The starting design was a 94-residue minibinder that laid its second and fourth helices against a largely helical surface of FlaF, a flagellar biosynthesis regulator from Hyphomicrobiales. Every structure and binding effect described here was computed, not measured.

Target sequence: MYKLSYAEIMEGDLREARAREQIAIDHGIELMKRAEAEGGSSPQMSEALQYVQRLWVFFIENLTDPDNELAAPVKGDLISIGLWAIAEADRILADPSTGFAALIDVNKAIRDGLA

Starting design: SEEIEEFIEEAIDEAFEEVRNGADANEVFSEVLREVLEFVEDLDADELEEFIRLLRERIEEYEPIAESEGLAEFVKELKILYLLLKVLNVKARQ

The two are predicted to dock like this:
Amino acid sequence: MYKLSYAEIMEGDLREARAREQIAIDHGIELMKRAEAEGGSSPQMSEALQYVQRLWVFFIENLTDPDNELAAPVKGDLISIGLWAIAEADRILADPSTGFAALIDVNKAIRDGLA
Amino acid sequence: SEEIEEFIEEAIDEAFEEVRNGADANEVFSEVLREVLEFVEDLDADELEEFIRLLRERIEEYEPIAESEGLAEFVKELKILYLLLKVLNVKARQ
Repeated sequence: MYKLSYAEIMEGDLREARAREQIAIDHGIELMKRAEAEGGSSPQMSEALQYVQRLWVFFIENLTDPDNELAAPVKGDLISIGLWAIAEADRILADPSTGFAALIDVNKAIRDGLA
Repeated sequence: SEEIEEFIEEAIDEAFEEVRNGADANEVFSEVLREVLEFVEDLDADELEEFIRLLRERIEEYEPIAESEGLAEFVKELKILYLLLKVLNVKARQ
């Protein structure tokens, strides 16, 4: 059921923003799992982690929009989680032995909580 | 509940002690994160609130110890886990 994140993002005038967020997160998880399974080669690892970083930058920008209806404490919690995800991606790029497990689990938990 | 308190002691308190004894903080956190997410999956909203409260209390207890022993990064990661559970609890109540 999940589609390419590019196509879903370009359809940004669709009204179900949460479904699009789930699809985008699933794509990031898929990229990470594929990079992990294929031995974490530098290009595939870099693609997955850069995607995850850009995704969370986009979410953080959305969360700081004054028109965002989420309660302020929830926004703050999500921004903190996003900043951690960006930093974790940097740690994996710097030291691949870090592994993807924590980053995948956090993204999956957020994705499941959006449902 | 007694089950939640026992889990926190066996999974979270033990993990903090392992890191204090030199275990790799990143590997320990990855395991704690997985174990906690599996454990809370079956909790109802009231039980999840109890877990979150107990986790916060443990983090508050660990923070001065971690500061004095150079383990602040591990407690910072436990705080991320705490924030994640809070976000999930808000969604569970919808």

On the binder's helix 2, Phe29, Leu33 and Leu37 covered the target's Ala102, Asp105, Val106 and Ala109. Helix 4 offered a hydrophobic strip around Leu84, which nestled among the target's Ile81, Val106, Ala109 and Ile110, flanked by salt bridges to the target's Arg91 and Asp77. Each variant was made from the best design so far and compared with it, and only improvements were carried forward.

I80Y enlarged the binder's Ile80, which lay against the target's Trp84. Predicted binding fell sharply. The variant could not be placed reliably on the target, so it is only an inference that the aromatic ring was too bulky here.

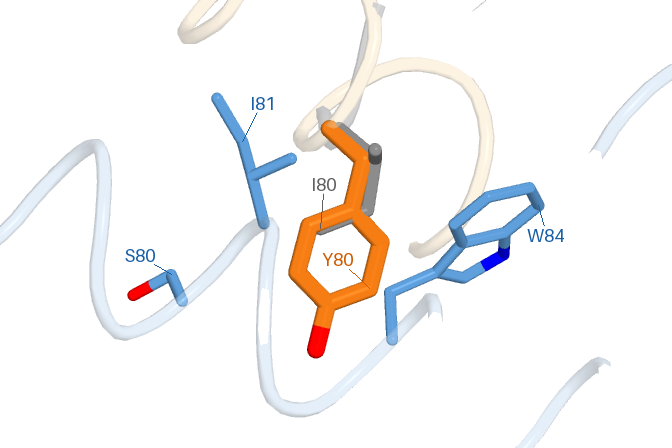
I80Y laid onto the earlier design's pose, with the old side chain gray, the new one orange and the target's Ser80, Ile81 and Trp84 blue. The close-ups each come from a single predicted structure, whose polar contacts are dashed; the text counts only contacts that most of the models share.

N26Q lengthened the binder's Asn26, a helix 2 residue that grazed the target's Thr98. The computed effect was weaker engagement. No dependable pose emerged to explain why moving the amide outward mattered.

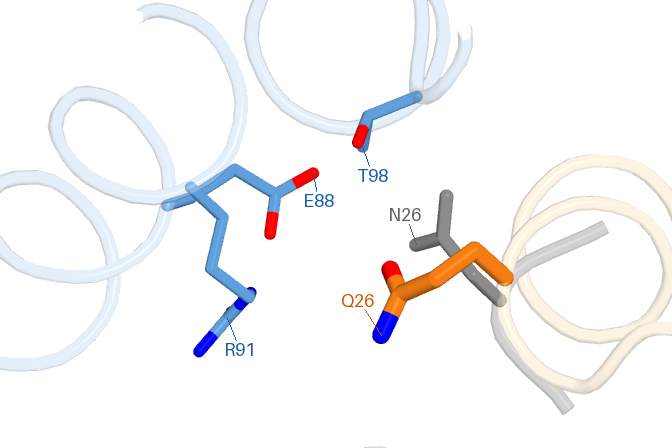
N26Q with the target's Glu88, Arg91 and Thr98.

E73L removed the charge of helix 4's Glu73, which formed a salt bridge with the target's Arg91. The binder ended up binding worse in the prediction. Its placement was uncertain, but leucine cannot pair with arginine's charge, a plausible cost.

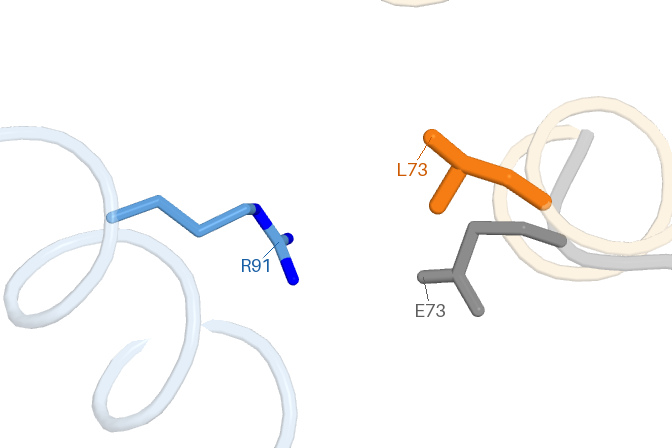
E73L beside the target's Arg91.

L88I reshaped helix 4's Leu88, which rested on the target's Ala109. This was expected to leave the binder less able to bind. The complex was poorly defined, though branching nearer the backbone may have spoiled the fit over alanine.

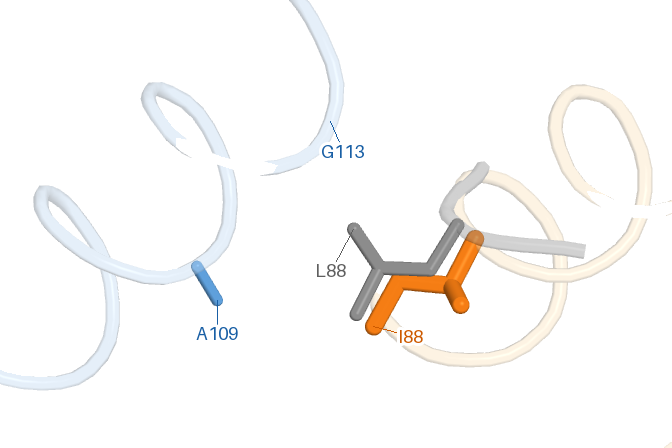
L88I with the target's Ala109 and Gly113.

L83V shortened helix 4's Leu83, which touched the target's Asp77 and Ile81. The variant was predicted to bind less tightly. It had no reliable pose, but valine may have been too short to reach those residues.

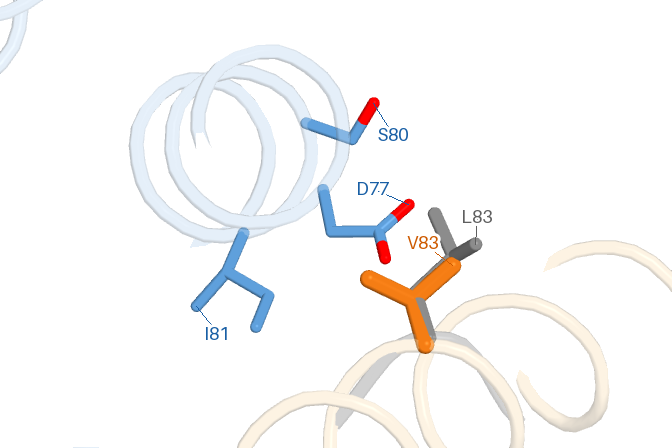
L83V with the target's Asp77, Ser80 and Ile81.

L33I altered helix 2's Leu33, seated among the target's Ala102, Asp105 and Val106. According to the prediction, it made the binder far worse at holding the target. No clear placement remained. Because the two side chains are equal in size, shape or isoleucine's weaker preference for helices was the likelier cause.

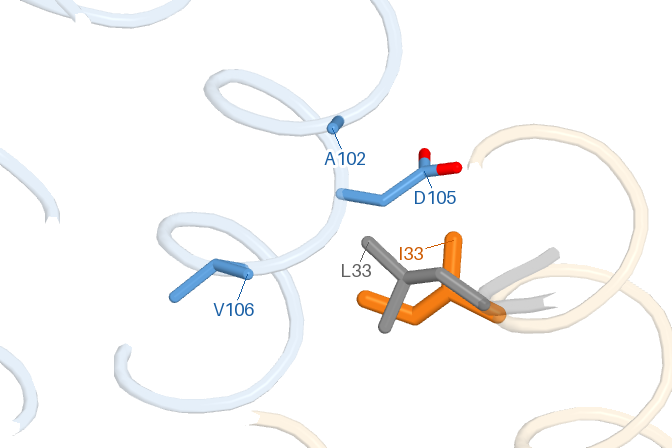
L33I with the target's Ala102, Asp105 and Val106.

K86R exchanged positive side chains on helix 4, where Lys86 formed a salt bridge with the target's Asp77. Predicted binding improved greatly, and the edit was kept. Arg86 preserved that bridge, while the binder's Glu73 lost its bridge to the target's Arg91. Arginine's flat guanidinium group may have paired better with the carboxylate, although the contacts alone did not explain so large a gain.

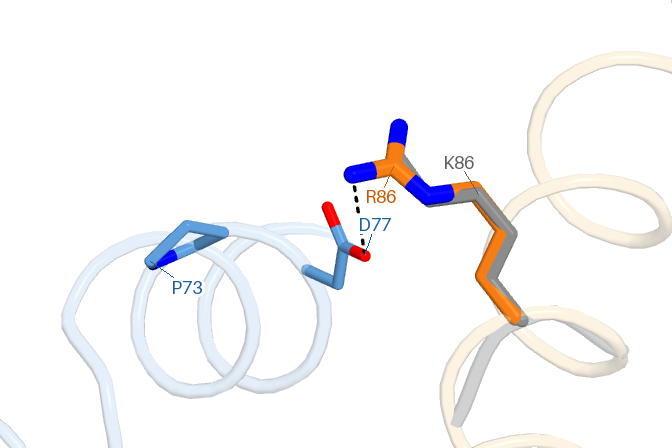
K86R with the target's Pro73 and Asp77.

V90I added a carbon to Val90, late in helix 4, which met the target's Val74. Computed engagement was far weaker than for the K86R design. No trustworthy pose showed why, though there may have been little spare room.

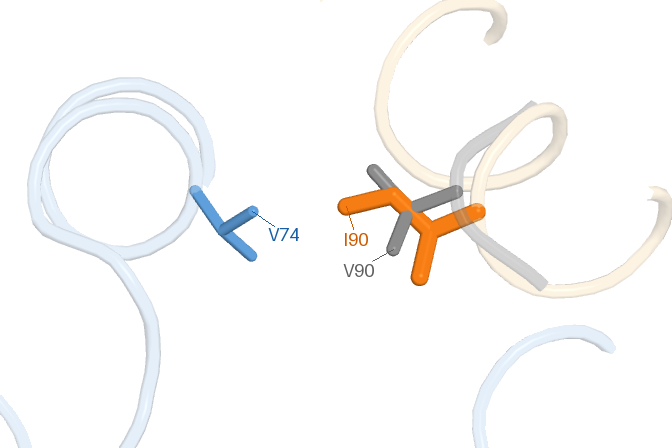
V90I beside the target's Val74.

F29L removed the ring of helix 2's Phe29, which leaned on the target's Ala102. The binder ended up with much poorer predicted binding. Its position was unresolved, but leucine perhaps could not fill the space occupied by the broad ring.

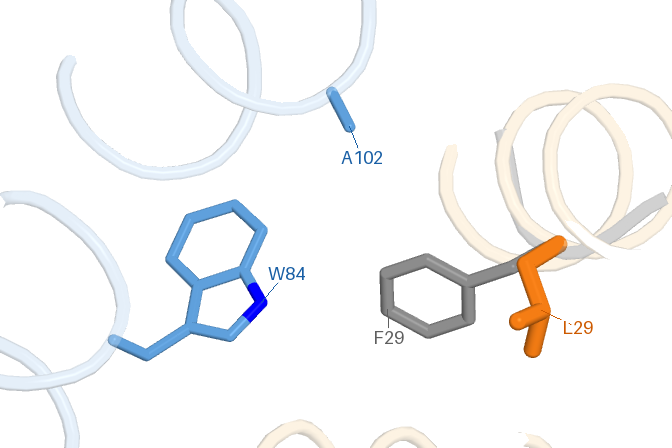
F29L laid onto the earlier design's pose, with the target's Trp84 and Ala102.

S30L enlarged helix 2's Ser30, which only brushed the target's Ala102. This was expected to leave the binder far less able to bind. Leu30 reached the target's Ala101, but the binder's Leu33, Leu37 and Leu88 lost touch with the target's Val106, Asp105 and Ala109, respectively. The added bulk probably wedged the surfaces apart.

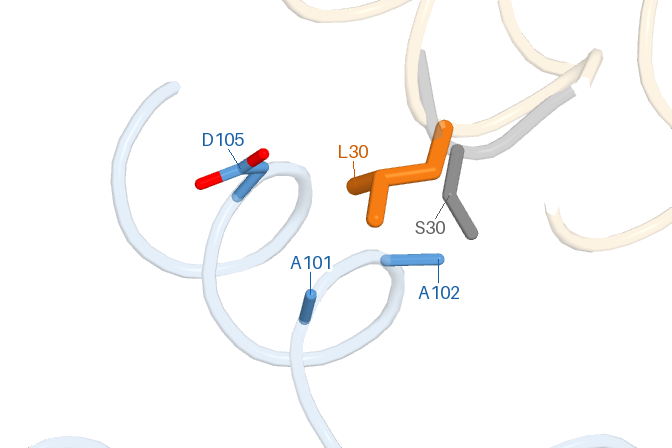
S30L with the target's Ala101, Ala102 and Asp105.

N26H replaced the binder's Asn26, which in the best design so far hydrogen-bonded to the backbone of the target's Thr98. The variant was predicted to bind more tightly, and N26H joined K86R. His26 instead hydrogen-bonded to the target's Glu88 and lay against its Arg91. A rigid, polar ring seemed able to combine bonding and packing in a way that neither asparagine nor glutamine had.

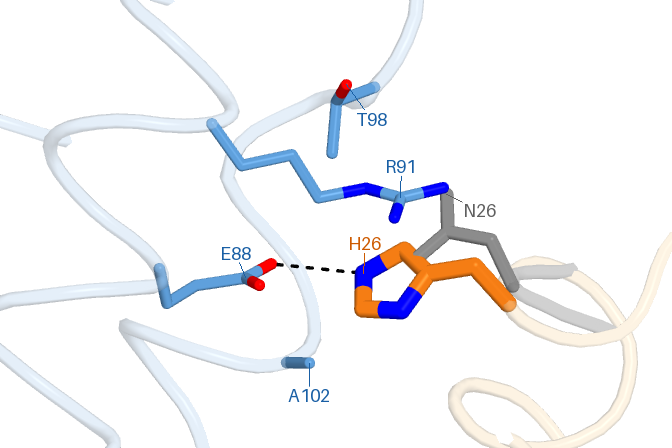
N26H with the target's Glu88, Arg91, Thr98 and Ala102.

R86K returned the binder's Arg86, paired with the target's Asp77, to lysine. According to the prediction, this made the binder far worse at holding the target, so arginine stayed. Lys86 still formed the salt bridge, suggesting that the shape of the charged group mattered beyond its sign.

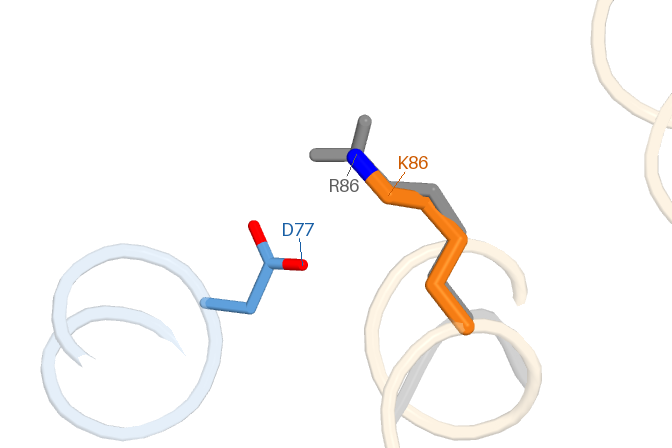
R86K beside the target's Asp77.

S30A removed the hydroxyl from the binder's Ser30, in faint contact with the target's Ala102. Predicted binding was essentially unchanged, and serine was retained. Ala30 made the same light contact. Taken with S30L, this implied that small size mattered more here than polarity.

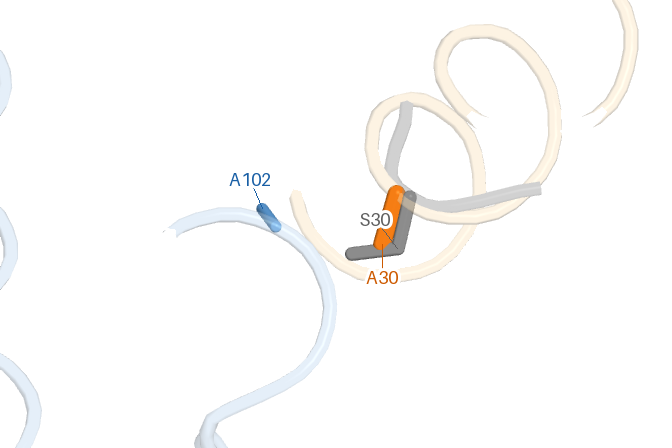
S30A beside the target's Ala102.

L37V trimmed helix 2's Leu37, which spanned the target's Asp105 and Ala109. The computed effect was a large loss of engagement. The variant found no convincing placement, possibly because valine could not reach across the gap.

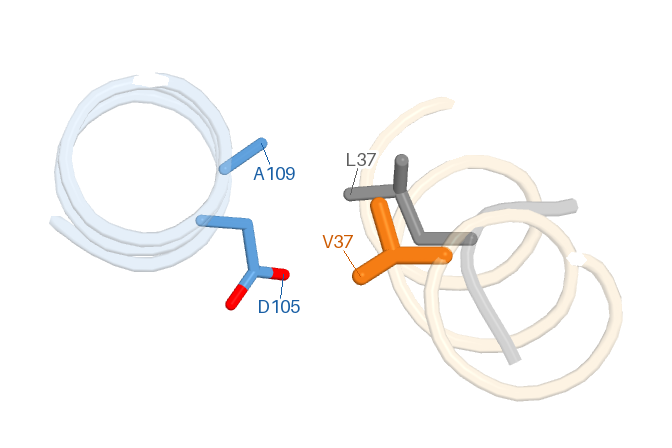
L37V with the target's Asp105 and Ala109.

V87I extended helix 4's Val87, which sat against the target's Leu78. The binder ended up with about the same predicted binding, and the edit was not kept. Ile87 also reached the target's Asp77 and Ile110, and the binder's Arg34 and Lys91 gained packing against the target's Asp105 and Ala115, respectively. However, the binder's Val90 left the target's Val74, so gains and losses may have cancelled.

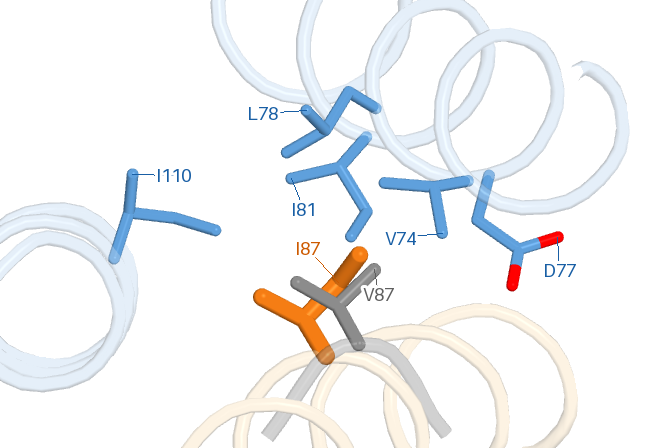
V87I with the target's Val74, Asp77, Leu78, Ile81 and Ile110.

L33Y put an aromatic ring where the binder's Leu33 met the target's Ala102, Asp105 and Val106. This was expected to leave the binder far less able to bind. No pose was credible. Together with L33I, the result suggested a site closely matched to leucine's shape.

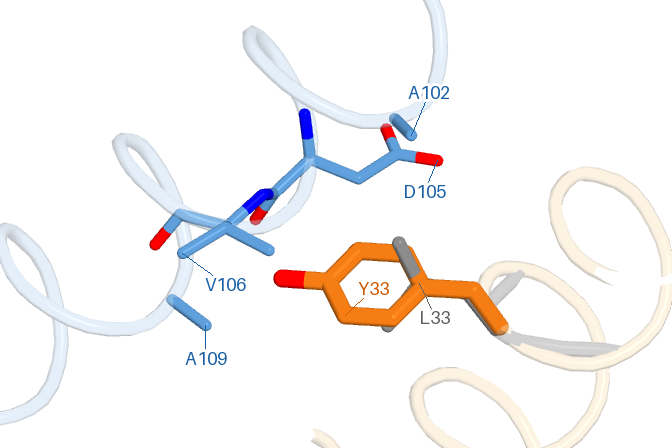
L33Y laid onto the earlier design's pose, with the target's Ala102, Asp105, Val106 and Ala109.

L83R introduced a charge at the binder's Leu83, which lay on the target's Asp77 and Ile81. The variant was predicted to bind more tightly and was kept. Arg83 retained both contacts, reached the target's Ser80 and formed a salt bridge with Asp77. The binder's Glu77 gained a hydrogen bond to the target's Trp84, and the binder's Ile80 met the target's Ser80, although Val90 lost the target's Val74. Arginine's long stem probably supplied packing that valine could not, while its tip complemented the nearby negative charge.

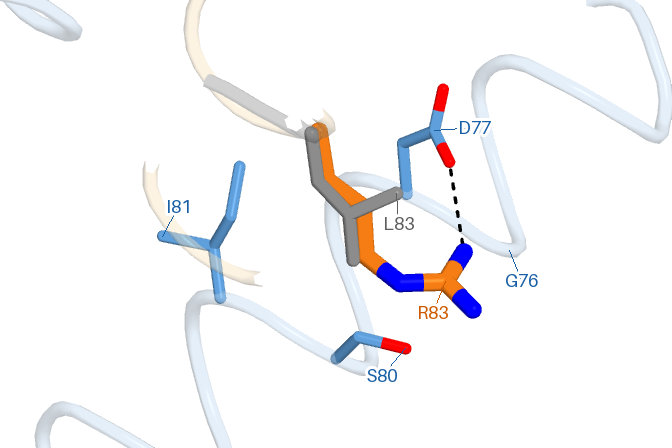
L83R with the target's Gly76, Asp77, Ser80 and Ile81.

The best design overall was N26H+L83R+K86R. It was predicted to bind far better than the starting design, with a confidently modelled interface.

Final design: SEEIEEFIEEAIDEAFEEVRNGADAHEVFSEVLREVLEFVEDLDADELEEFIRLLRERIEEYEPIAESEGLAEFVKELKILYRLLRVLNVKARQ

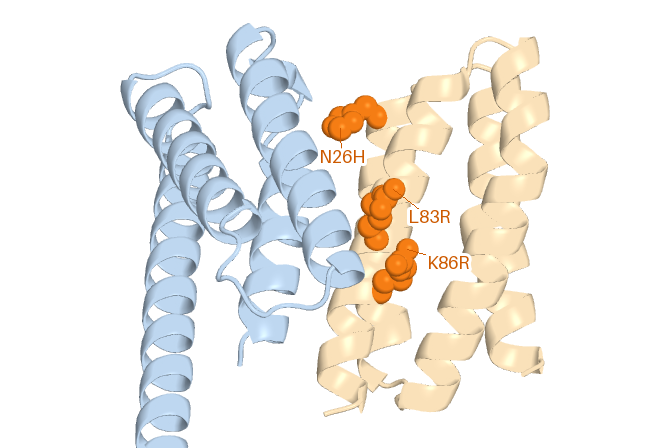
The whole final complex, with the target pale blue, the binder pale orange and the side chains changed by N26H+L83R+K86R as orange spheres.

Against this face of FlaF, the predictions favored a closely fitted hydrophobic core bordered by polar partners. On the binder's helix 2, that meant phenylalanine at 29, which ended up against the target's Trp84, and leucines at 33 and 37 over the target's stretch from Ala102 to Ala109. On helix 4, Ile80, Leu88 and the unedited Leu84 carried the packing, with either valine or isoleucine at 87. Around this core, the predictions favored arginines at binder positions 83 and 86 for the target's Asp77, histidine at 26 for its Glu88 and Arg91, and a small residue at 30. The binder's Arg34 and Glu77, never edited, supplied salt bridges to the target's Asp105 and Arg91, respectively.

The predictions disfavored extra bulk at binder positions 30, 33, 80 and 90, loss of the ring at 29, glutamine at 26, lysine at 86 and, at least in the starting design, leucine in place of Glu73. They also disfavored every tested swap of an interface leucine for valine or isoleucine, however conservative it looked.